User: The target is transposon-encoded protein TnpW from Ruminococcus: MSLFRKDKPRKPPADCEGLEVRIESSTCTGEKTIGFFDPNTRKLKYTELVRAQDDIDAFCEKYGVTIKK

My starting antibody Fv, with heavy (HC) and light (LC) chains each numbered sequentially, is: VH: EVQLVESGGDLVKPGGSLKLSCAASRFTISRFPTSWVRQTPDKRLEWVATILKNPNDIYYPDSVKGRFTISRDNAKNTLYLQMSSLRSEDTAMYYCARALLDYLKYWGQGTSVTVSS VL: DVVMTQTPLSLPVSLGDQASISCRSSQSLLDDDGDNLLHWYLQKPGQSPKVLMYKASNRASGVSDRFSGSGSGTDFTLKISRVEAEDLGVYFCSQTMSDSVTFGAGTKLELK

Predicted complex (target, then binder):
Amino acid sequence: MSLFRKDKPRKPPADCEGLEVRIESSTCTGEKTIGFFDPNTRKLKYTELVRAQDDIDAFCEKYGVTIKK
Amino acid sequence: EVQLVESGGDLVKPGGSLKLSCAASRFTISRFPTSWVRQTPDKRLEWVATILKNPNDIYYPDSVKGRFTISRDNAKNTLYLQMSSLRSEDTAMYYCARALLDYLKYWGQGTSVTVSS
Amino acid sequence: DVVMTQTPLSLPVSLGDQASISCRSSQSLLDDDGDNLLHWYLQKPGQSPKVLMYKASNRASGVSDRFSGSGSGTDFTLKISRVEAEDLGVYFCSQTMSDSVTFGAGTKLELK
Repeated sequence: MSLFRKDKPRKPPADCEGLEVRIESSTCTGEKTIGFFDPNTRKLKYTELVRAQDDIDAFCEKYGVTIKK
Repeated sequence: EVQLVESGGDLVKPGGSLKLSCAASRFTISRFPTSWVRQTPDKRLEWVATILKNPNDIYYPDSVKGRFTISRDNAKNTLYLQMSSLRSEDTAMYYCARALLDYLKYWGQGTSVTVSS
Repeated sequence: DVVMTQTPLSLPVSLGDQASISCRSSQSLLDDDGDNLLHWYLQKPGQSPKVLMYKASNRASGVSDRFSGSGSGTDFTLKISRVEAEDLGVYFCSQTMSDSVTFGAGTKLELK
């Protein structure tokens, strides 16, 4: 276990294990959200507003996930 | 963009004390683990301290344990390193760094500490 | 303490060369999740270290695909397929297992 994660195990919500993390943009406002992509509904779950890179990092830190680049 | 700015480095005599600061911009310092890492004159990197999101989860190498104290002020969004009983081998450039998950993603520019008689 | 040993300590190259840097640890860096907690940093002249690779083989954001990392457990390699001037500097490997962070001594990538 990493030194940086010793205070608590970080995991996705149980219903999102194995789901891809995506960022979506509104074409009308340019607002961005990050969440877990549900392939059945084709919608993001557990979404959070993204205003800057810090919000992406905070989401990743909270759930112990990475975004493929 | 995320920034970390260290300050407080100085020339001090052996046995002296010094408090370093690291001002964080464009992220909330309590949302991520943060560390101090120093670079000695021979250019080697040495980890000095880490504080996790839980402020009671603090780690040091044996080389500084008992002499250095890492702390965080969430209201000022600032990380600190209180150094005491300083020795010549503590001479280094001191960086603060913010982790993401398992690695140090952002590093500041550093502040220079020289311990010399 | 987990000791990190980098080789070589100095790597003279010509631009366009392939470069390879080795990092070995005194203990396994493979965690319970199957991740290798080994990371690479580049410090360009006059700059702070900057993350290059994390968990052995993952490139940090903005890092060229000329960089690749491999290895598991105790033996790791960073490769640069075609060295460019912007790649010059000192490369550090680092481990973040359990109780500590330690760094290799660094490999200086420099022109012949």

Reply: Every structure and binding outcome here comes from prediction rather than measurement.

User: Should I expect HC Leu100→Phe + HC Leu104→Met + LC Asp33→Arg + LC Ser98→Phe to boost binding?

Reply: No, expect a steep decline. LC Asp33 forms a salt bridge with target Arg5, and arginine puts a like charge there instead, a plausible penalty. LC Phe98 also loses a hydrogen bond to target Lys6, while HC Phe100 trades target Glu61 for Cys60.

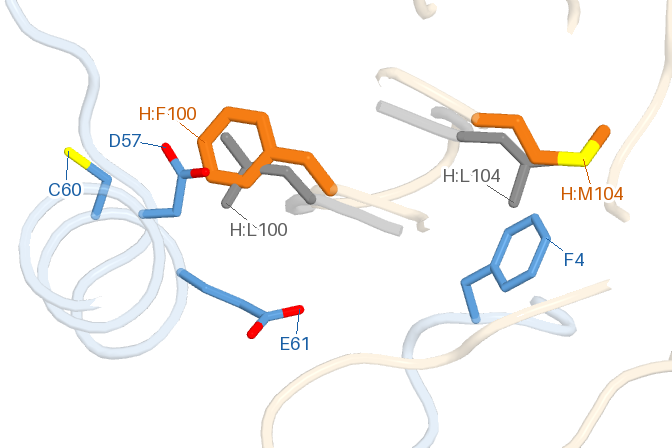
HC Leu100→Phe + HC Leu104→Met by target Phe4, Asp57, Cys60 and Glu61, with old side chains gray, new ones orange and target residues blue. The close-ups each come from a single predicted structure, whose polar contacts are dashed; some don't hold up in repeat predictions, and the text doesn't count them.

User: Does HC Phe27→Ser compromise binding relative to the start?

Reply: No, it's a predicted improvement, and it carries forward. Phenylalanine only rests against target Asp54, whereas serine hydrogen-bonds to it, and HC Thr28 adds a backbone hydrogen bond. A small polar group probably suits that carboxylate better than a greasy ring.

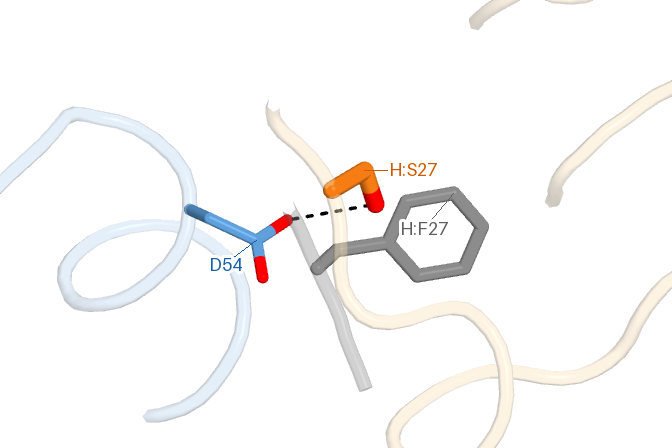
HC Phe27→Ser beside target Asp54.

User: So if I introduce HC Arg26→Lys + HC Leu100→Asn, does binding go down?

Reply: Yes, predicted binding drops. HC position 26 hardly reaches the target either way. HC Asn100 hydrogen-bonds to the backbone of target Asp57, but HC Phe32 and HC Leu101 each lose an interaction with target Glu61, which may outweigh that gain.

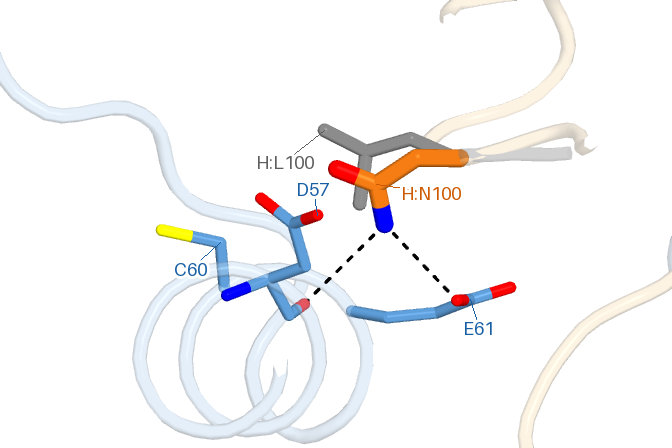
HC Leu100→Asn with target Asp57, Cys60 and Glu61.

User: Is HC Ser27→Phe + HC Pro33→Ala + HC Leu101→Met + LC Ser100→Gln an upgrade?

Reply: No, it's modelled as a large downgrade. HC Ala33 still meets target Phe4, and HC Met101 keeps leucine's contacts. Restoring HC Phe27 sacrifices the hydrogen bond to target Asp54, probably part of the cost, and LC Gln100 loses a faint contact with target Leu3.

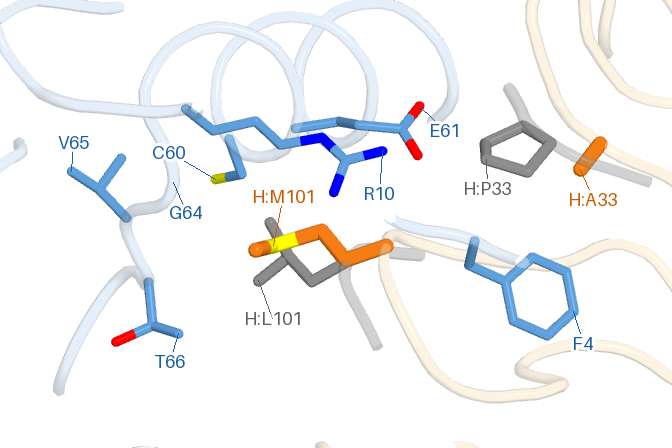
HC Pro33→Ala + HC Leu101→Met near target Phe4, Glu61 and Gly64.

User: Is HC Phe32→Tyr + HC Leu101→Ala + HC Asp102→Val + LC Leu37→Phe worth synthesizing for tighter binding?

Reply: No, it's predicted to bind far worse. HC Val102 cannot keep the salt bridge to target Arg5, HC Ala101 loses the backbone hydrogen bond to target Glu61, and HC Tyr32 leaves target Asp57, Ala58 and Glu61. The antibody also repositions, so blame is hard to assign.

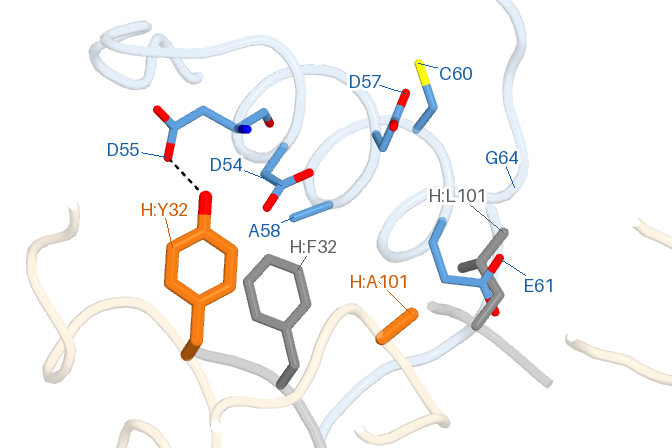
HC Phe32→Tyr + HC Leu101→Ala near target Asp54, Asp55 and Glu61.

User: For HC Lys53→Arg + HC Asn54→Glu, which way does binding move?

Reply: Upward: predicted binding improves, and both mutations stay. Both new residues make backbone hydrogen bonds with target Asp7, and HC Arg53 lies against target Arg10. A closer fit to this loop apparently outweighs the like charges, though neither mutation can be credited alone.

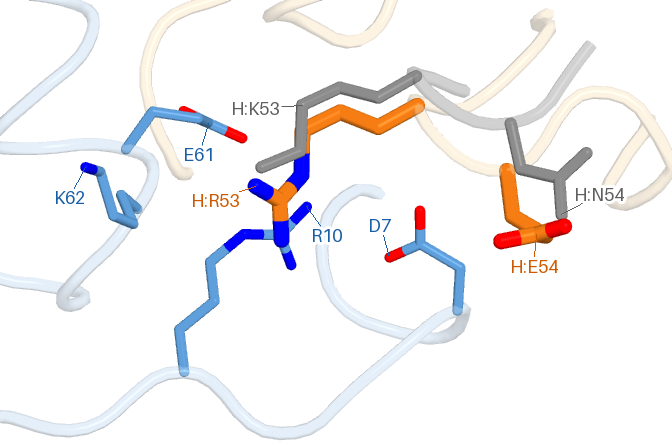
HC Lys53→Arg + HC Asn54→Glu beside target Asp7 and Arg10.

User: Should I expect HC Arg31→Glu + HC Leu100→Ile + HC Asp102→Phe + LC Ser61→Asp to boost binding?

Reply: No, expect a large decline. The salt bridges from HC Arg31 to target Asp54 and Asp55 vanish, as does the one from HC Asp102 to target Arg5. The antibody shifts, and new bridges to target Lys62 and Arg51 apparently cannot compensate.

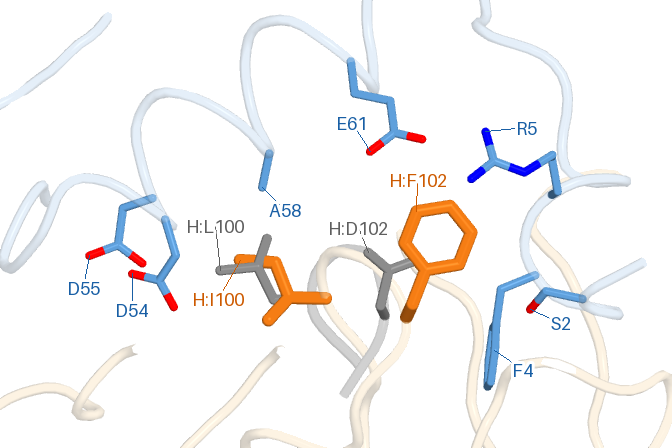
HC Leu100→Ile + HC Asp102→Phe near target Phe4, Arg5 and Ala58, with the old binder overlaid on the new pose.

User: Does HC Thr28→Asn compromise binding relative to the best design so far?

Reply: No, it's predicted to roughly match it, so HC Thr28 stays. The hydrogen bond to target Asp54 uses the backbone, which either residue can supply.

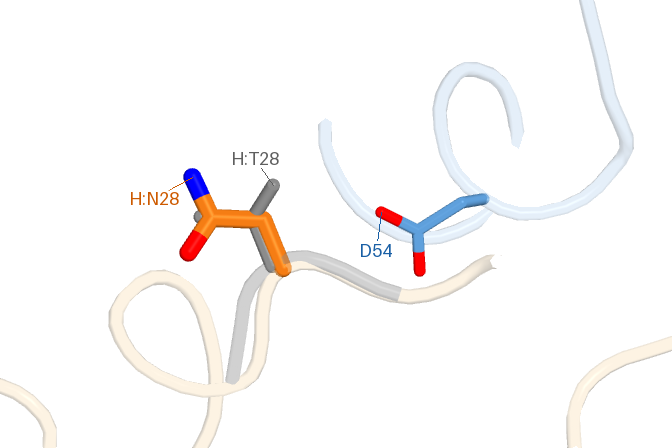
HC Thr28→Asn beside target Asp54.

User: So if I introduce HC Arg26→Trp + HC Arg31→Tyr, does binding go down?

Reply: Yes, computed binding drops sharply. HC Trp26 finds no lasting contact, and HC Tyr31 sits against target Arg10 and Lys62 instead of pairing with Asp54 and Asp55. HC Ser27 and HC Thr28 also release target Asp54, suggesting that HC Arg31 helps anchor this loop.

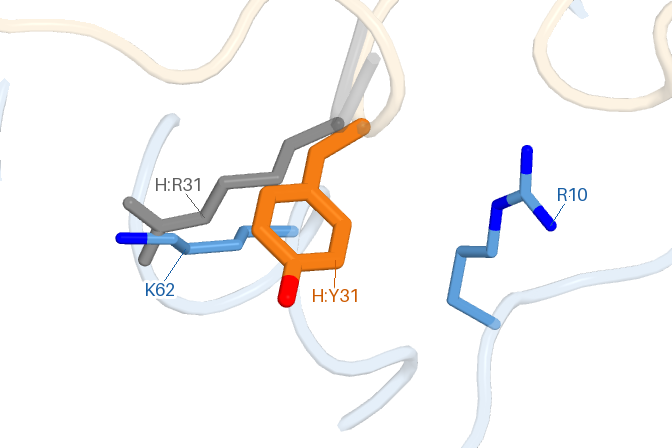
HC Arg31→Tyr near target Arg10 and Lys62, with the old binder overlaid on the new pose.

User: Is HC Arg31→Ile + HC Leu52→Ala + HC Tyr59→Gln + LC Val101→Leu an upgrade?

Reply: No, a predicted downgrade. HC Ile31 still touches target Ala58 but has no charge for the nearby aspartates. The smaller HC Ala52 gives up packing against target Phe4, Lys6 and Asp7, and HC Gln59 also loses target Lys6. Any of these could contribute.

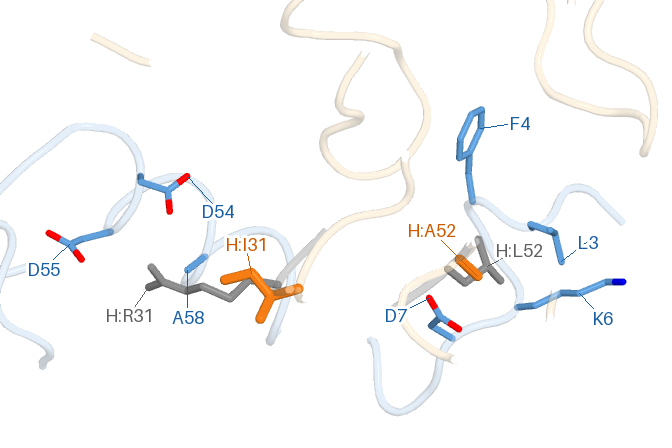
HC Arg31→Ile + HC Leu52→Ala near target Phe4, Asp7, Asp54 and Ala58.

User: Is HC Phe32→Trp worth synthesizing for tighter binding?

Reply: No, it's expected to bind much worse. Phenylalanine lies along target Asp54, Asp57, Ala58 and Glu61, while tryptophan retains only Asp54 and Ala58. The larger ring probably fits this helix face poorly, and even HC Trp47 loses touch with target Leu3.

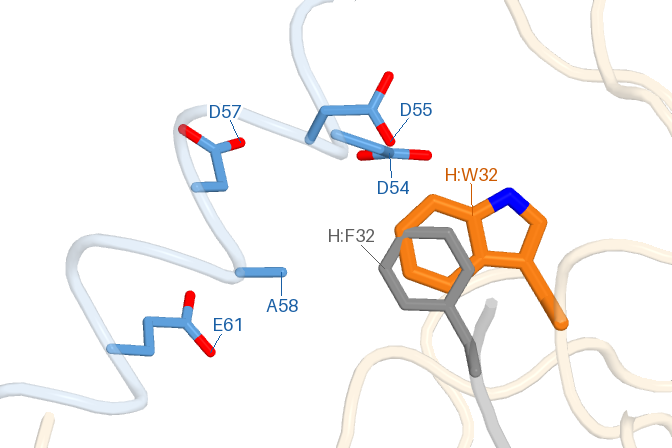
HC Phe32→Trp with target Asp54, Asp57, Ala58 and Glu61.

User: For HC Arg53→Ala + HC Leu100→Phe, which way does binding move?

Reply: Downward: modelled binding deteriorates greatly. HC Ala53 lets go of target Asp7 and Arg10. HC Phe100 touches more of the helix, but HC Arg98 and HC Lys105 lose packing against target Asp57, so its bulk may displace its neighbours.

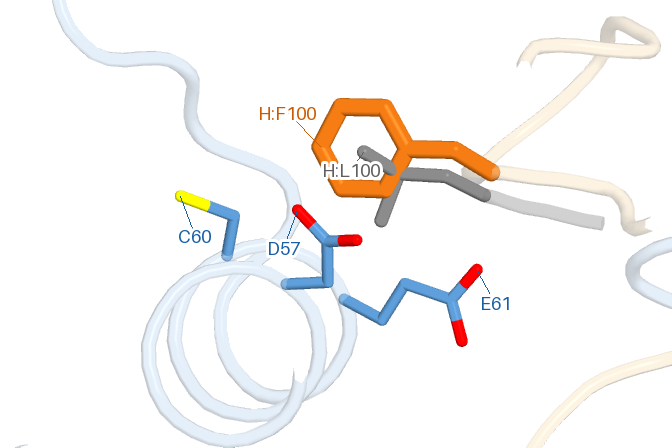
HC Leu100→Phe with target Asp57, Cys60 and Glu61.

User: Should I expect HC Pro33→Ala + HC Leu101→Met + HC Leu104→Tyr + LC Met97→Ala to boost binding?

Reply: Yes, a boost is predicted, and all four carry forward. HC Tyr104 offers target Phe4 an aromatic partner, LC Ala97 gains a backbone-to-backbone hydrogen bond with target Ser2, and HC Arg53 now forms a salt bridge with target Asp7. HC Ala33 and HC Met101 keep their predecessors' contacts. Both also appeared in a losing trial, so a group's outcome doesn't judge each member.

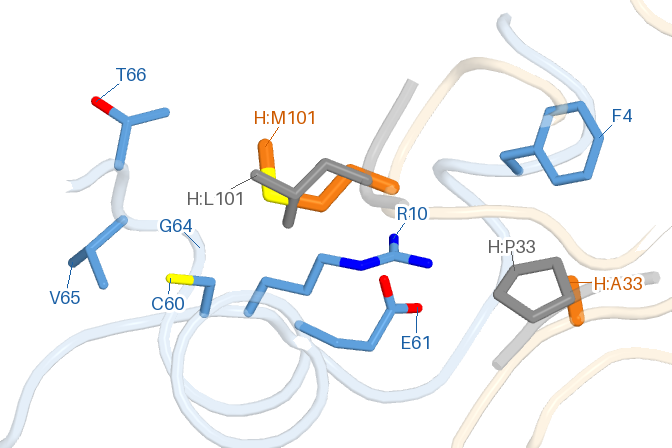
HC Pro33→Ala + HC Leu101→Met near target Phe4, Glu61 and Gly64.

User: Does HC Phe32→Ser + HC Tyr59→Ser + HC Asp102→Asn + LC Thr96→Gly compromise binding relative to the best design so far?

Reply: Yes, severely, by prediction. The serines give up ring contacts with the target helix around Ala58 and with target Leu3 and Lys6. LC Gly96 loses target Phe4, and neutral HC Asn102 loses the salt bridge to target Arg5. Both packing and charge pairing probably matter.

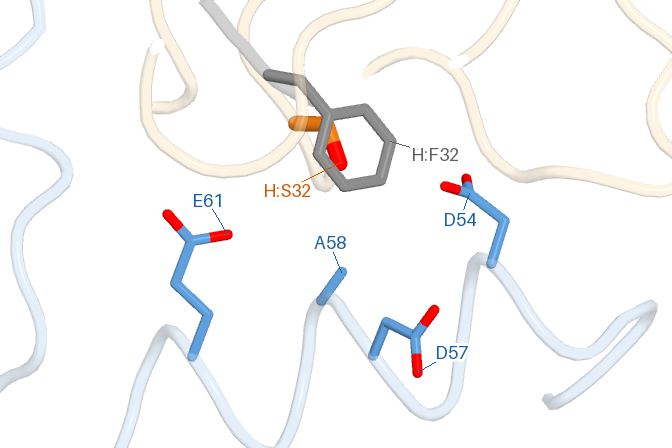
HC Phe32→Ser with target Asp54, Asp57, Ala58 and Glu61.

User: So if I introduce HC Arg31→Tyr + HC Asp102→Glu + LC Thr96→Asn + LC Ser98→Asn, does binding go down?

Reply: Yes, predicted binding falls steeply. The LC asparagines still hydrogen-bond to the target's N-terminal segment, but HC Tyr31 forfeits the bridges to target Asp54 and Asp55. HC Glu102 keeps its charge yet bonds to target Ser2 instead of Arg5, so length may matter too.

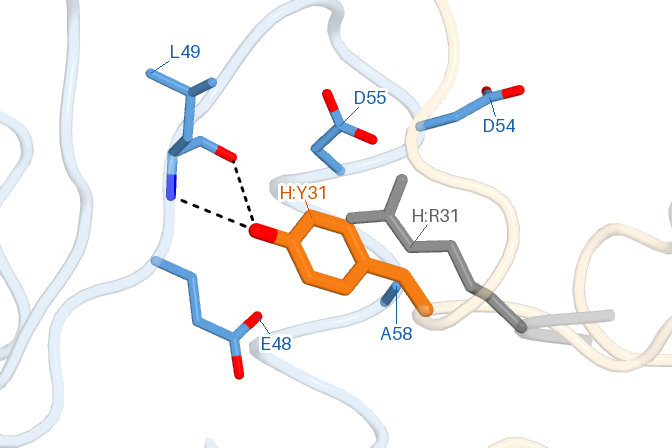
HC Arg31→Tyr near target Glu48, Leu49, Asp54 and Asp55.

User: Is HC Arg53→His an upgrade?

Reply: No, a computed downgrade. Arginine forms salt bridges with target Asp7 and Glu61 and hydrogen-bonds to the backbone of target Lys8. Histidine holds no stable contact, probably because it is shorter and mostly uncharged.

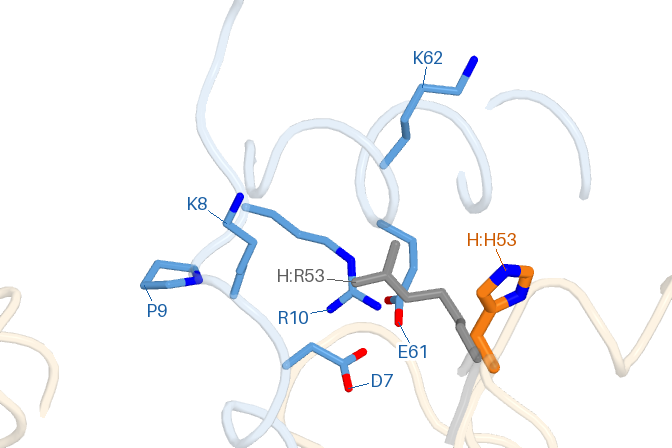
HC Arg53→His near target Asp7, Lys8, Arg10 and Glu61.

User: Is HC Leu52→Met + HC Arg53→Lys + HC Met101→Asn + HC Asp102→Asn worth synthesizing for tighter binding?

Reply: No, it's predicted to bind far worse. HC Lys53 only grazes target Glu61, suggesting that charge alone cannot replace arginine's forked hydrogen-bonding tip. However, HC Met52 also loses target Lys6 and Asp7, HC Asn101 loses target Gly64, and HC Asn102 loses target Arg5.

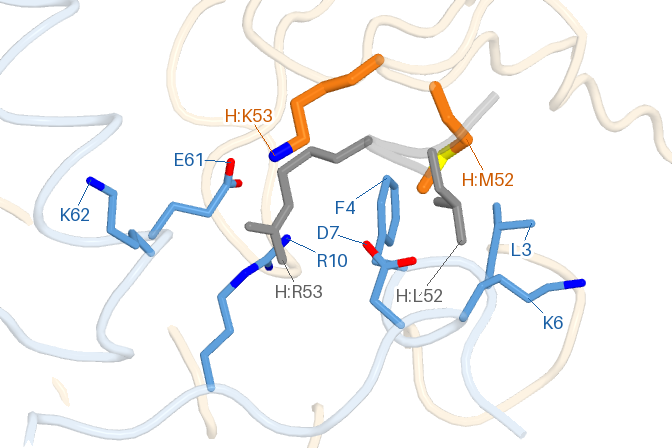
HC Leu52→Met + HC Arg53→Lys near target Phe4, Lys6, Asp7 and Glu61.

User: For HC Arg53→Thr + HC Tyr59→Phe, which way does binding move?

Reply: Downward: predicted binding deteriorates. HC Phe59 preserves the contacts with target Leu3 and Lys6. The likelier cause is HC Thr53, which hydrogen-bonds to target Asp7 but cannot make arginine's salt bridges.

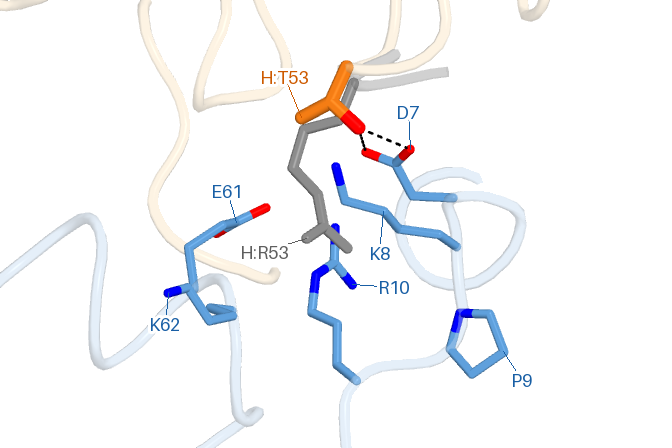
HC Arg53→Thr near target Asp7, Lys8, Arg10 and Glu61.

User: Which design is best overall, and what does this target want?

Reply: The best carries HC Phe27→Ser + HC Pro33→Ala + HC Lys53→Arg + HC Asn54→Glu + HC Leu101→Met + HC Leu104→Tyr + LC Met97→Ala. It is predicted to bind far better than the start, with a confidently modelled interface.

Its sequence is: VH: EVQLVESGGDLVKPGGSLKLSCAASRSTISRFATSWVRQTPDKRLEWVATILREPNDIYYPDSVKGRFTISRDNAKNTLYLQMSSLRSEDTAMYYCARALMDYYKYWGQGTSVTVSS VL: DVVMTQTPLSLPVSLGDQASISCRSSQSLLDDDGDNLLHWYLQKPGQSPKVLMYKASNRASGVSDRFSGSGSGTDFTLKISRVEAEDLGVYFCSQTASDSVTFGAGTKLELK

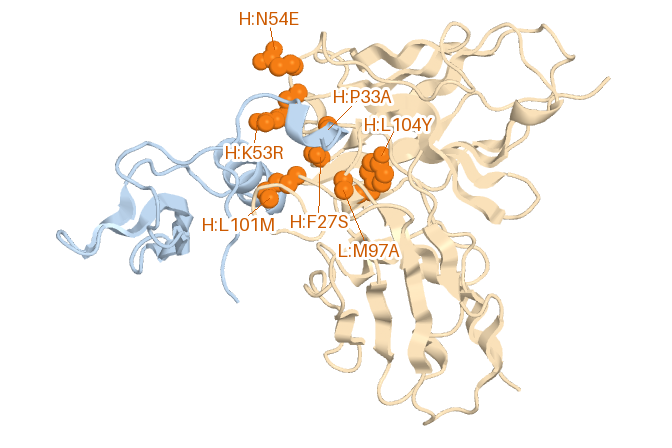
The final complex, with the target pale blue, the binder pale orange and side chains that differ from the start as orange spheres.

Along the target's acidic helix, the predictions favor a small hydrogen-bonding serine at HC 27, arginine at HC 31 and phenylalanine at HC 32, with HC Arg98 and HC Lys105 supplying further positive charge. Arginine at HC 53 links that helix to target Asp7.

At the target's N-terminal end, they favor aromatic or nonpolar partners for Leu3 and Phe4, such as HC Tyr59 and HC Tyr104, backbone hydrogen bonds from LC 96 to 99, and aspartates at HC 102, LC 31 and LC 33 around target Arg5.

Avoid resizing HC Phe32 or replacing HC Arg53. The predictions also disfavor changing HC Arg31, HC Leu100 or HC Asp102, or placing positive charge near target Arg5, though that evidence comes only from combined mutations.